The target is a VapC family toxin from Mobiluncus, part of a type II toxin-antitoxin system. The binding site spans helices and neighboring loops and strands, with a hydrophobic patch bordered by charged side chains.

The target's sequence is: MIVDTSVLIAIMAREPGYREYLEKILRSDDTKISAGTAVEFELVARKYGNPPQVLHALGIEITPVDQTHLHWARYAIKNFARGSGSPAELNFGDCFSYAASRALNEPLLFKGTDFSATDVIAA

The starting binder is an antibody Fv: VH: QVQLVQSGAEVKKPGASVKVSCKGSGYIMTKWPIHWVRQAPGQRLEWIGEIDAEDGEAKYNQKFKGRVTLTVDISASTAYMELSSLRSEDTAVYYCARLLNQRSPANHLGIWGQGTLVTVSS VL: DVVMTQSPLSLPVTPGEPASISCRSSQSLVDKYGVQVLNWYLQKPGQSPQLLIWGAFILASGVPDRFSGSGSGTDFTLKISRVEAEDVGVYYCMQVLQTPRTFGQGTKVEIK

This is the structural model for those sequences.
Amino acid sequence: MIVDTSVLIAIMAREPGYREYLEKILRSDDTKISAGTAVEFELVARKYGNPPQVLHALGIEITPVDQTHLHWARYAIKNFARGSGSPAELNFGDCFSYAASRALNEPLLFKGTDFSATDVIAA
Amino acid sequence: QVQLVQSGAEVKKPGASVKVSCKGSGYIMTKWPIHWVRQAPGQRLEWIGEIDAEDGEAKYNQKFKGRVTLTVDISASTAYMELSSLRSEDTAVYYCARLLNQRSPANHLGIWGQGTLVTVSS
Amino acid sequence: DVVMTQSPLSLPVTPGEPASISCRSSQSLVDKYGVQVLNWYLQKPGQSPQLLIWGAFILASGVPDRFSGSGSGTDFTLKISRVEAEDVGVYYCMQVLQTPRTFGQGTKVEIK
């Protein structure tokens, strides 16, 4: 299972429904985050505490941004990013989460409808 | 739903052995170590050891080393704890338990069996 | 072995009032990334232990928000903001930094 920044922020901010996300991560034996997504998370979430410590405490594996990941990030830019004509309107950070899900062929855990207009399988 | 179901209560004499079973369901047993914990009457919880179902490797609390053997039958989805040379102070409820997440450093045992009472008396 | 010491060992409470349980370890429970590897369990009468709090602060699934954990290093506290009848039982702290994993003596919470 791949995790998006939106979920980790919801957990740290204790947003309504955060405990369901936390349970899904803890019940999974294979939760991963793109290194690109991890950078975004650390930048955005530092006001909520210690983001690297959160990734460690939740047992989330960081996956590399390699050539296969880059292929899928480019695919997201072309097909789903803002300016592509897609209603998905993925931002820069979203492309890394999308790419990890496609490159590893794993479902993506995300908040609300952030990726619903893409072809990712929701976790 | 992940569940751990243990064998029934046992009464043993000093010097005997007991083998408690713990059947897992709702998860892939080879991915998740099984932990064993006991509680004597009026005493604190006490960690006995853990077994990795994938390779059969066990880690033991040194207090029990030489008397306890942990095993797994993957085909039956069942873990076993065998305690030998029983003494009256081994009278306790024995639990199997599993982590909620094996990658987290918090190592939190979130799934527990119902417990098996073992009574050691003459 | 890491020795875990709880206080008090018995805690009679009136429903609706707060409760506080202390746990002290013989050595620091902070790992190299700053995670407090201390967990809290509730054992209700006749039941298996149930996880309440992990990582010193994080509520387990299904645990009400009236429960909270705090502390660092060697000193930890579990608090119940308003005790309810369903909260009776024995509370244990557990360290998981070192093998063997070790528990506190337990704190029996009961309605007076």

HC and LC mark the antibody's heavy and light chains, each numbered sequentially from its first residue. Every variant is built on the best design so far, called the template. All structures and binding outcomes here are computational estimates, and none has been measured.

## HC L100A with LC S61N

How does the variant with HC L100A and LC S61N fare against the starting template? It is predicted to fare far worse.

In the template, HC Leu100 only grazes target Leu26 and Arg27, while LC Ser61 rests against target Glu23 and hydrogen-bonds to it. The variant cannot be placed reliably on the target. Asparagine may be too long to keep the serine's bond, but either substitution could be responsible.

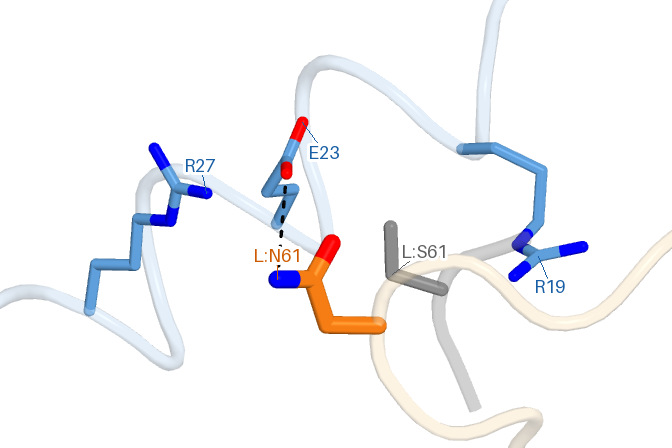
LC S61N is shown with the old side chain in gray, the new one in orange, and target Arg19, Glu23 and Arg27 in blue. The close-ups each come from a single predicted structure, whose polar contacts are dashed; the description keeps to bonds found in a majority of the models.

## HC Q102H with HC P105M

Do HC Q102H and HC P105M tighten or loosen the modelled complex? They loosen it greatly.

Both sit in CDR-H3, where Gln102 brushes target Asp29 and Pro105 lies against target His56 and Ala57. No dependable pose emerges for the variant. Losing proline's rigid ring may unsettle the loop, though its effect cannot be separated from the histidine's.

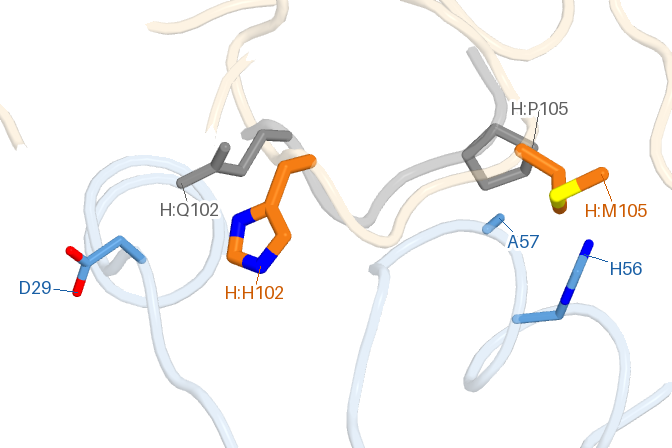
HC P105M and HC Q102H are shown with target Asp29, His56 and Ala57.

## HC L100Q with LC A60D

Is the variant with HC L100Q and LC A60D worth pursuing? No, it is predicted to bind far worse.

Glutamine puts a polar group where leucine skims target Leu26. LC Ala60 hydrogen-bonds to target Arg19 through its backbone, so an aspartate there need not point its charge toward the arginine. The variant's placement is too uncertain to show which substitution does the harm.

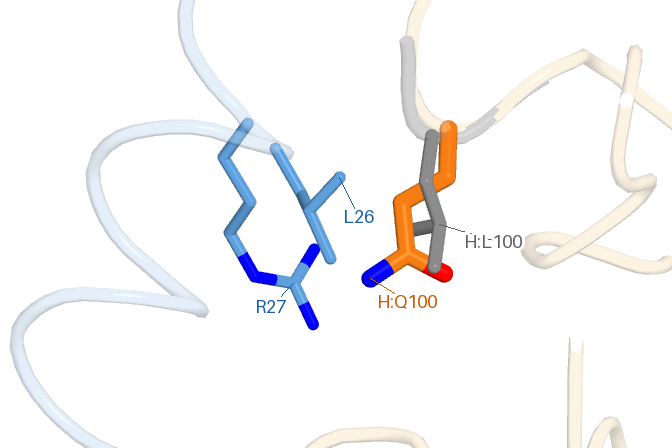
HC L100Q is shown with target Leu26 and Arg27.

## HC L100H

Does HC L100H reduce the antibody's hold on the target? Yes, the predicted hold falls sharply.

This substitution alone leaves the antibody without a convincing pose. Leucine's faint contact with target Leu26 and Arg27 does not explain so large a loss. Its hydrophobic side chain may instead support the shape of CDR-H3, which would also fit the alanine and glutamine variants.

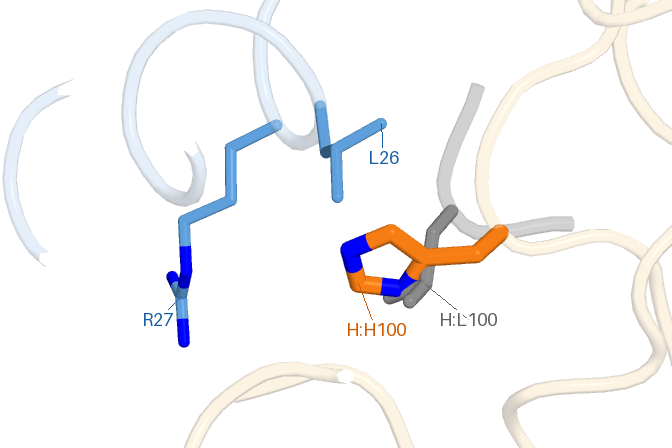
HC L100H is shown with target Leu26 and Arg27.

## HC Q102R

Does the HC Q102R variant show enhanced affinity over the template? No, its predicted affinity is comparable, and the template stays.

A positive charge near target Asp29 could in principle form a salt bridge. In the model, however, arginine makes only the same glancing contact as glutamine.

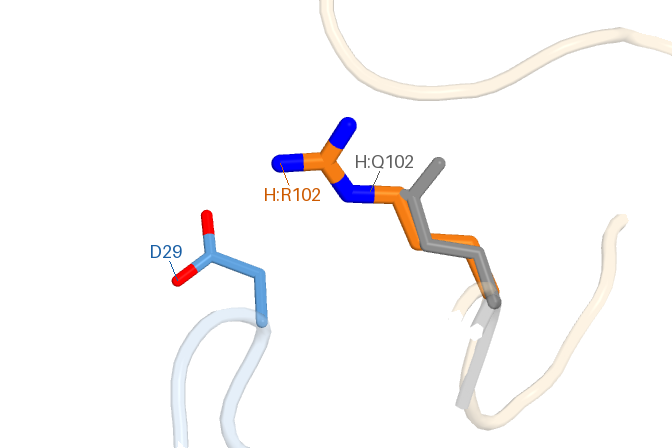
HC Q102R is shown with target Asp29.

## HC L100W with LC Y33N

How does the variant with HC L100W and LC Y33N compare with the template? It fares far worse in the prediction.

LC Tyr33, in CDR-L1, leans on target His56 and hydrogen-bonds through its backbone to target Gln53. Asparagine gives up the aromatic surface, while tryptophan adds bulk at an already sensitive HC position. Either could explain why the variant finds no reliable pose.

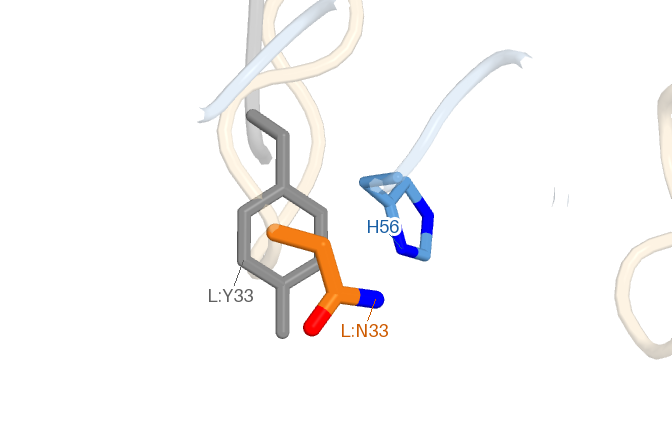
LC Y33N is shown with target His56.

## LC G34I

In the model, does LC G34I tighten or loosen the complex? It loosens it severely.

The backbone of LC Gly34 hydrogen-bonds to target Gln53, and with isoleucine there the complex has no well-defined arrangement. Glycine takes little room and allows unusual backbone angles, so a branched side chain probably crowds the target helix or distorts CDR-L1.

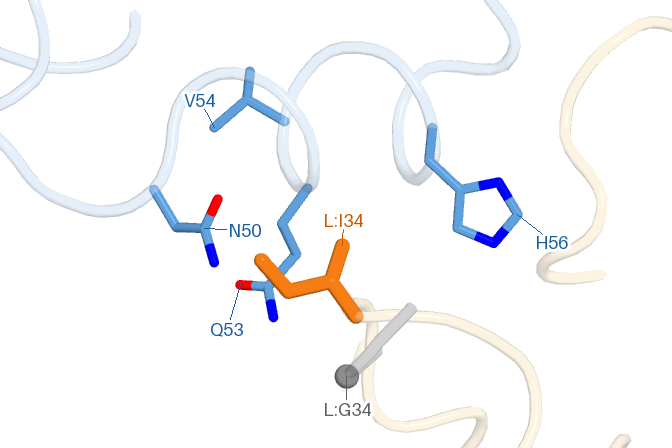
LC G34I is laid onto the template's pose, with target Asn50, Gln53, Val54 and His56.

## LC F57Y

Is the LC F57Y variant worth pursuing? Yes, it is predicted to bind better, and it becomes the template.

The substitution adds a hydroxyl in CDR-L2, yet tyrosine, like phenylalanine, hardly reaches target Arg14. Elsewhere, the backbone of HC Gln102 gains a hydrogen bond to target Asp29. The local contacts do not explain the improvement, which may be indirect.

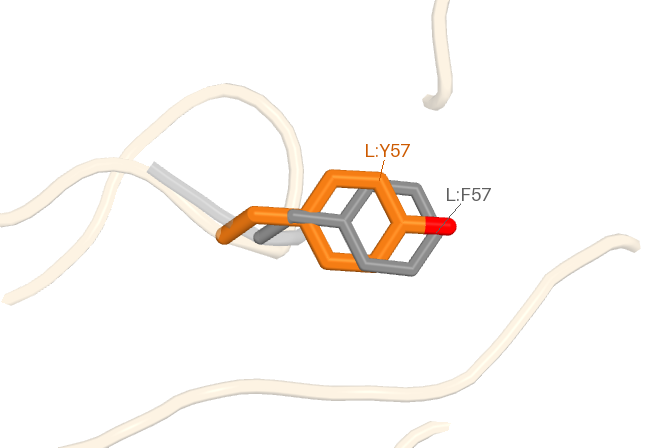
LC F57Y is shown with no target residue close enough to draw.

## HC R103N

Does HC R103N weaken the hold on the target? Yes, the predicted hold is reduced, so arginine stays.

HC Arg103 forms salt bridges with target Asp30 and Glu61, hydrogen-bonds to the backbone of target Thr31, and lies against target Asp30 and Gly59. Asparagine keeps the Gly59 contact and bonds to the backbone of target Asp29, but this short, neutral side chain cannot form salt bridges.

Nearby, HC Lys31 gains a salt bridge with target Asp29 and HC Asn101 a bond to the backbone of target Ser28, while HC Gln102 loses its bond to Asp29. The gains apparently cannot replace arginine's pairing with this acidic patch.

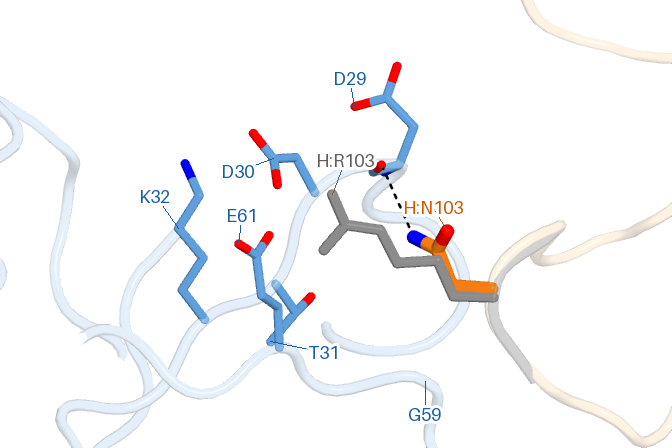
HC R103N is shown with target Asp29, Asp30, Thr31, Lys32, Gly59 and Glu61.

## HC W32H with LC I58W

Do HC W32H and LC I58W enhance affinity over the template? Yes, predicted affinity rises, and both are carried forward.

In CDR-H1, histidine hydrogen-bonds to target Asp29, where tryptophan simply rests against it. In CDR-L2, isoleucine scarcely meets target Leu22, whereas the larger tryptophan settles against target Ile11 and Arg14. HC Asn101 also gains hydrogen bonds to the backbone of target Ile25 and Ser28.

A polar partner suits a carboxylate, and a broad ring can cover both an aliphatic side chain and an arginine. Either substitution or both may supply the gain.

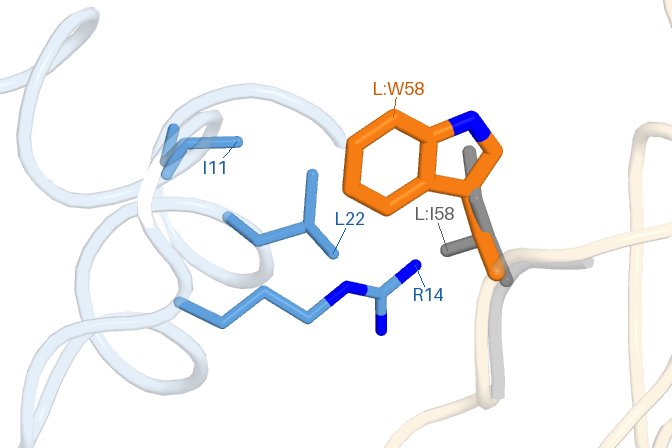
LC I58W is shown with target Ile11, Arg14 and Leu22.

## HC H108M

How does the HC H108M variant fare against the template? It is predicted to fare better, and it becomes the new template.

Histidine at this CDR-H3 position makes marginal contact with target Leu26, while methionine nestles against it. A flexible, nonpolar side chain is probably a better match for this hydrophobic part of the helix.

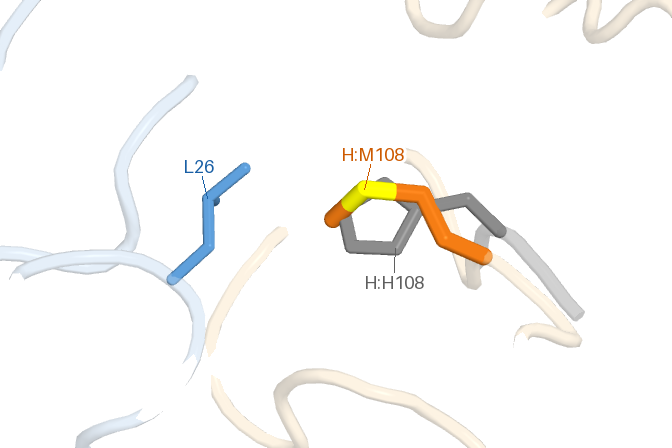
HC H108M is shown with target Leu26.

## LC Y57F

Does LC Y57F tighten or loosen the complex? Neither: the modelled complex is about as stable, and the template keeps tyrosine.

Neither ring makes a lasting contact with the target here. The hydroxyl's earlier advantage seems to depend on the surrounding sequence, which now includes the adjacent LC Trp58.

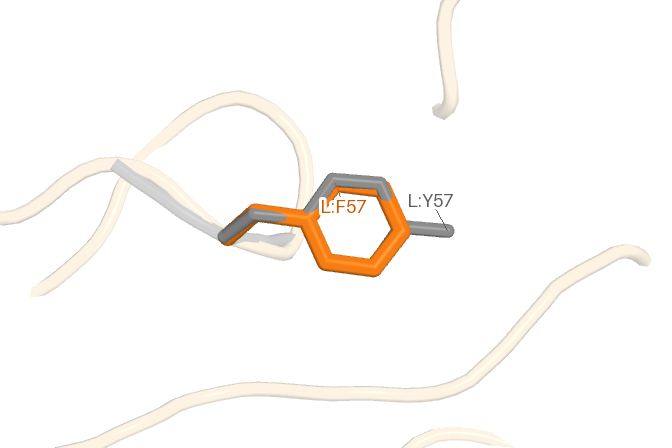
LC Y57F is shown with no target residue close enough to draw.

## HC Q102R on the updated template

Is HC Q102R worth pursuing on this template? Not for binding, which is predicted to be about the same, so glutamine stays.

Arginine now forms a salt bridge with target Asp30, in place of the hydrogen bond from glutamine's backbone to target Asp29. The exchange may be roughly even, particularly as HC Arg103 already pairs with that same Asp30.

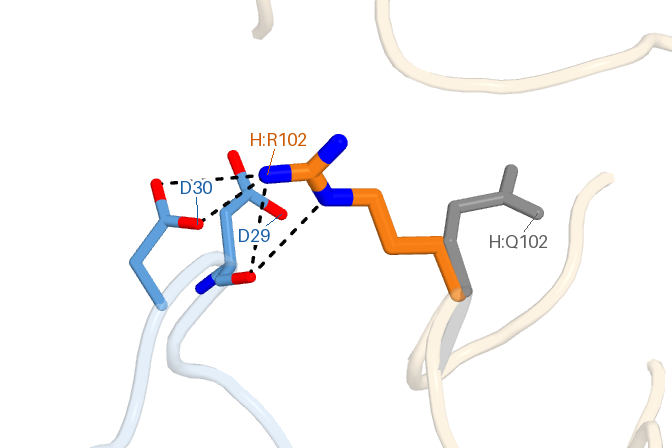
HC Q102R is shown with target Asp29 and Asp30.

## HC S104D with LC S61G

Do HC S104D and LC S61G reduce the hold on the target? Yes, the predicted hold is far weaker, and the template stays.

HC Ser104 hydrogen-bonds to the backbone of target Ala57, whereas aspartate, lacking serine's donor hydroxyl, finds no stable contact. LC Gly61 loses serine's bond and packing with target Glu23, and only skims that residue and target Arg19.

HC Arg103 gains packing against target Glu61, but HC Asn101 loses its packing against target Leu26, and HC Gln102 and Arg103 lose hydrogen bonds with target Asp29. This suggests a shift in CDR-H3, though neither substitution is tested alone.

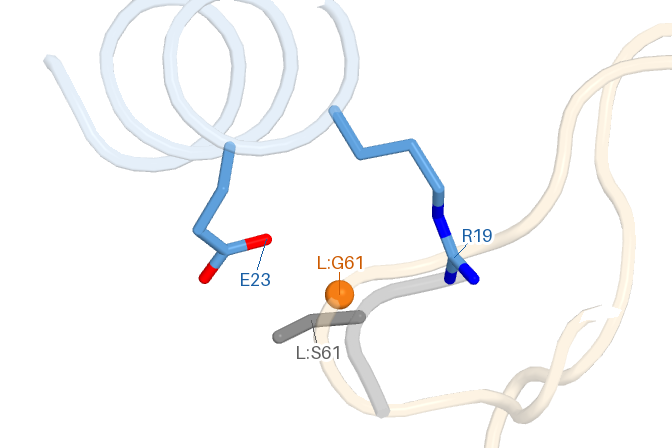
LC S61G is shown with target Arg19 and Glu23.

## What this target wants

The best design overall carries HC W32H, HC H108M, LC F57Y and LC I58W, and is predicted to bind far better than the starting antibody.

Its sequence is: VH: QVQLVQSGAEVKKPGASVKVSCKGSGYIMTKHPIHWVRQAPGQRLEWIGEIDAEDGEAKYNQKFKGRVTLTVDISASTAYMELSSLRSEDTAVYYCARLLNQRSPANMLGIWGQGTLVTVSS VL: DVVMTQSPLSLPVTPGEPASISCRSSQSLVDKYGVQVLNWYLQKPGQSPQLLIWGAYWLASGVPDRFSGSGSGTDFTLKISRVEAEDVGVYYCMQVLQTPRTFGQGTKVEIK

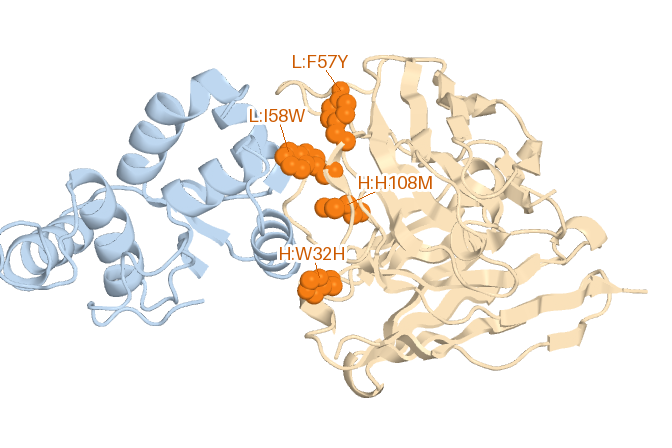
The whole final complex is shown with the target in pale blue, the binder in pale orange, and the side chains that differ from the start as orange spheres.

At the target's acidic patch of Asp29, Asp30 and Glu61, the predictions favor a long, positive side chain at HC 103, with hydrogen bonding from HC His32. Extra positive charge at HC 102 brings no clear benefit. HC Asn101 and Ser104 supply small polar groups that bond to the target's backbone.

Along the target's helices, the predictions favor nonpolar and aromatic surfaces: HC Met108 against Leu26, LC Trp54 against Leu22, Leu26, Ala57 and Leu58, and LC Trp58 against Ile11 and Arg14, although Trp58 shares its credit with HC His32. HC Pro105 and LC Tyr33 cover target His56, LC Ser61 bonds to target Glu23, and LC Asp65 pairs with target Arg19.

The predictions argue most directly against replacing HC Leu100 or Arg103, or adding bulk at LC Gly34. They also favor keeping HC Ser104 and Pro105 and LC Tyr33, Ala60 and Ser61, though that evidence comes only from paired substitutions.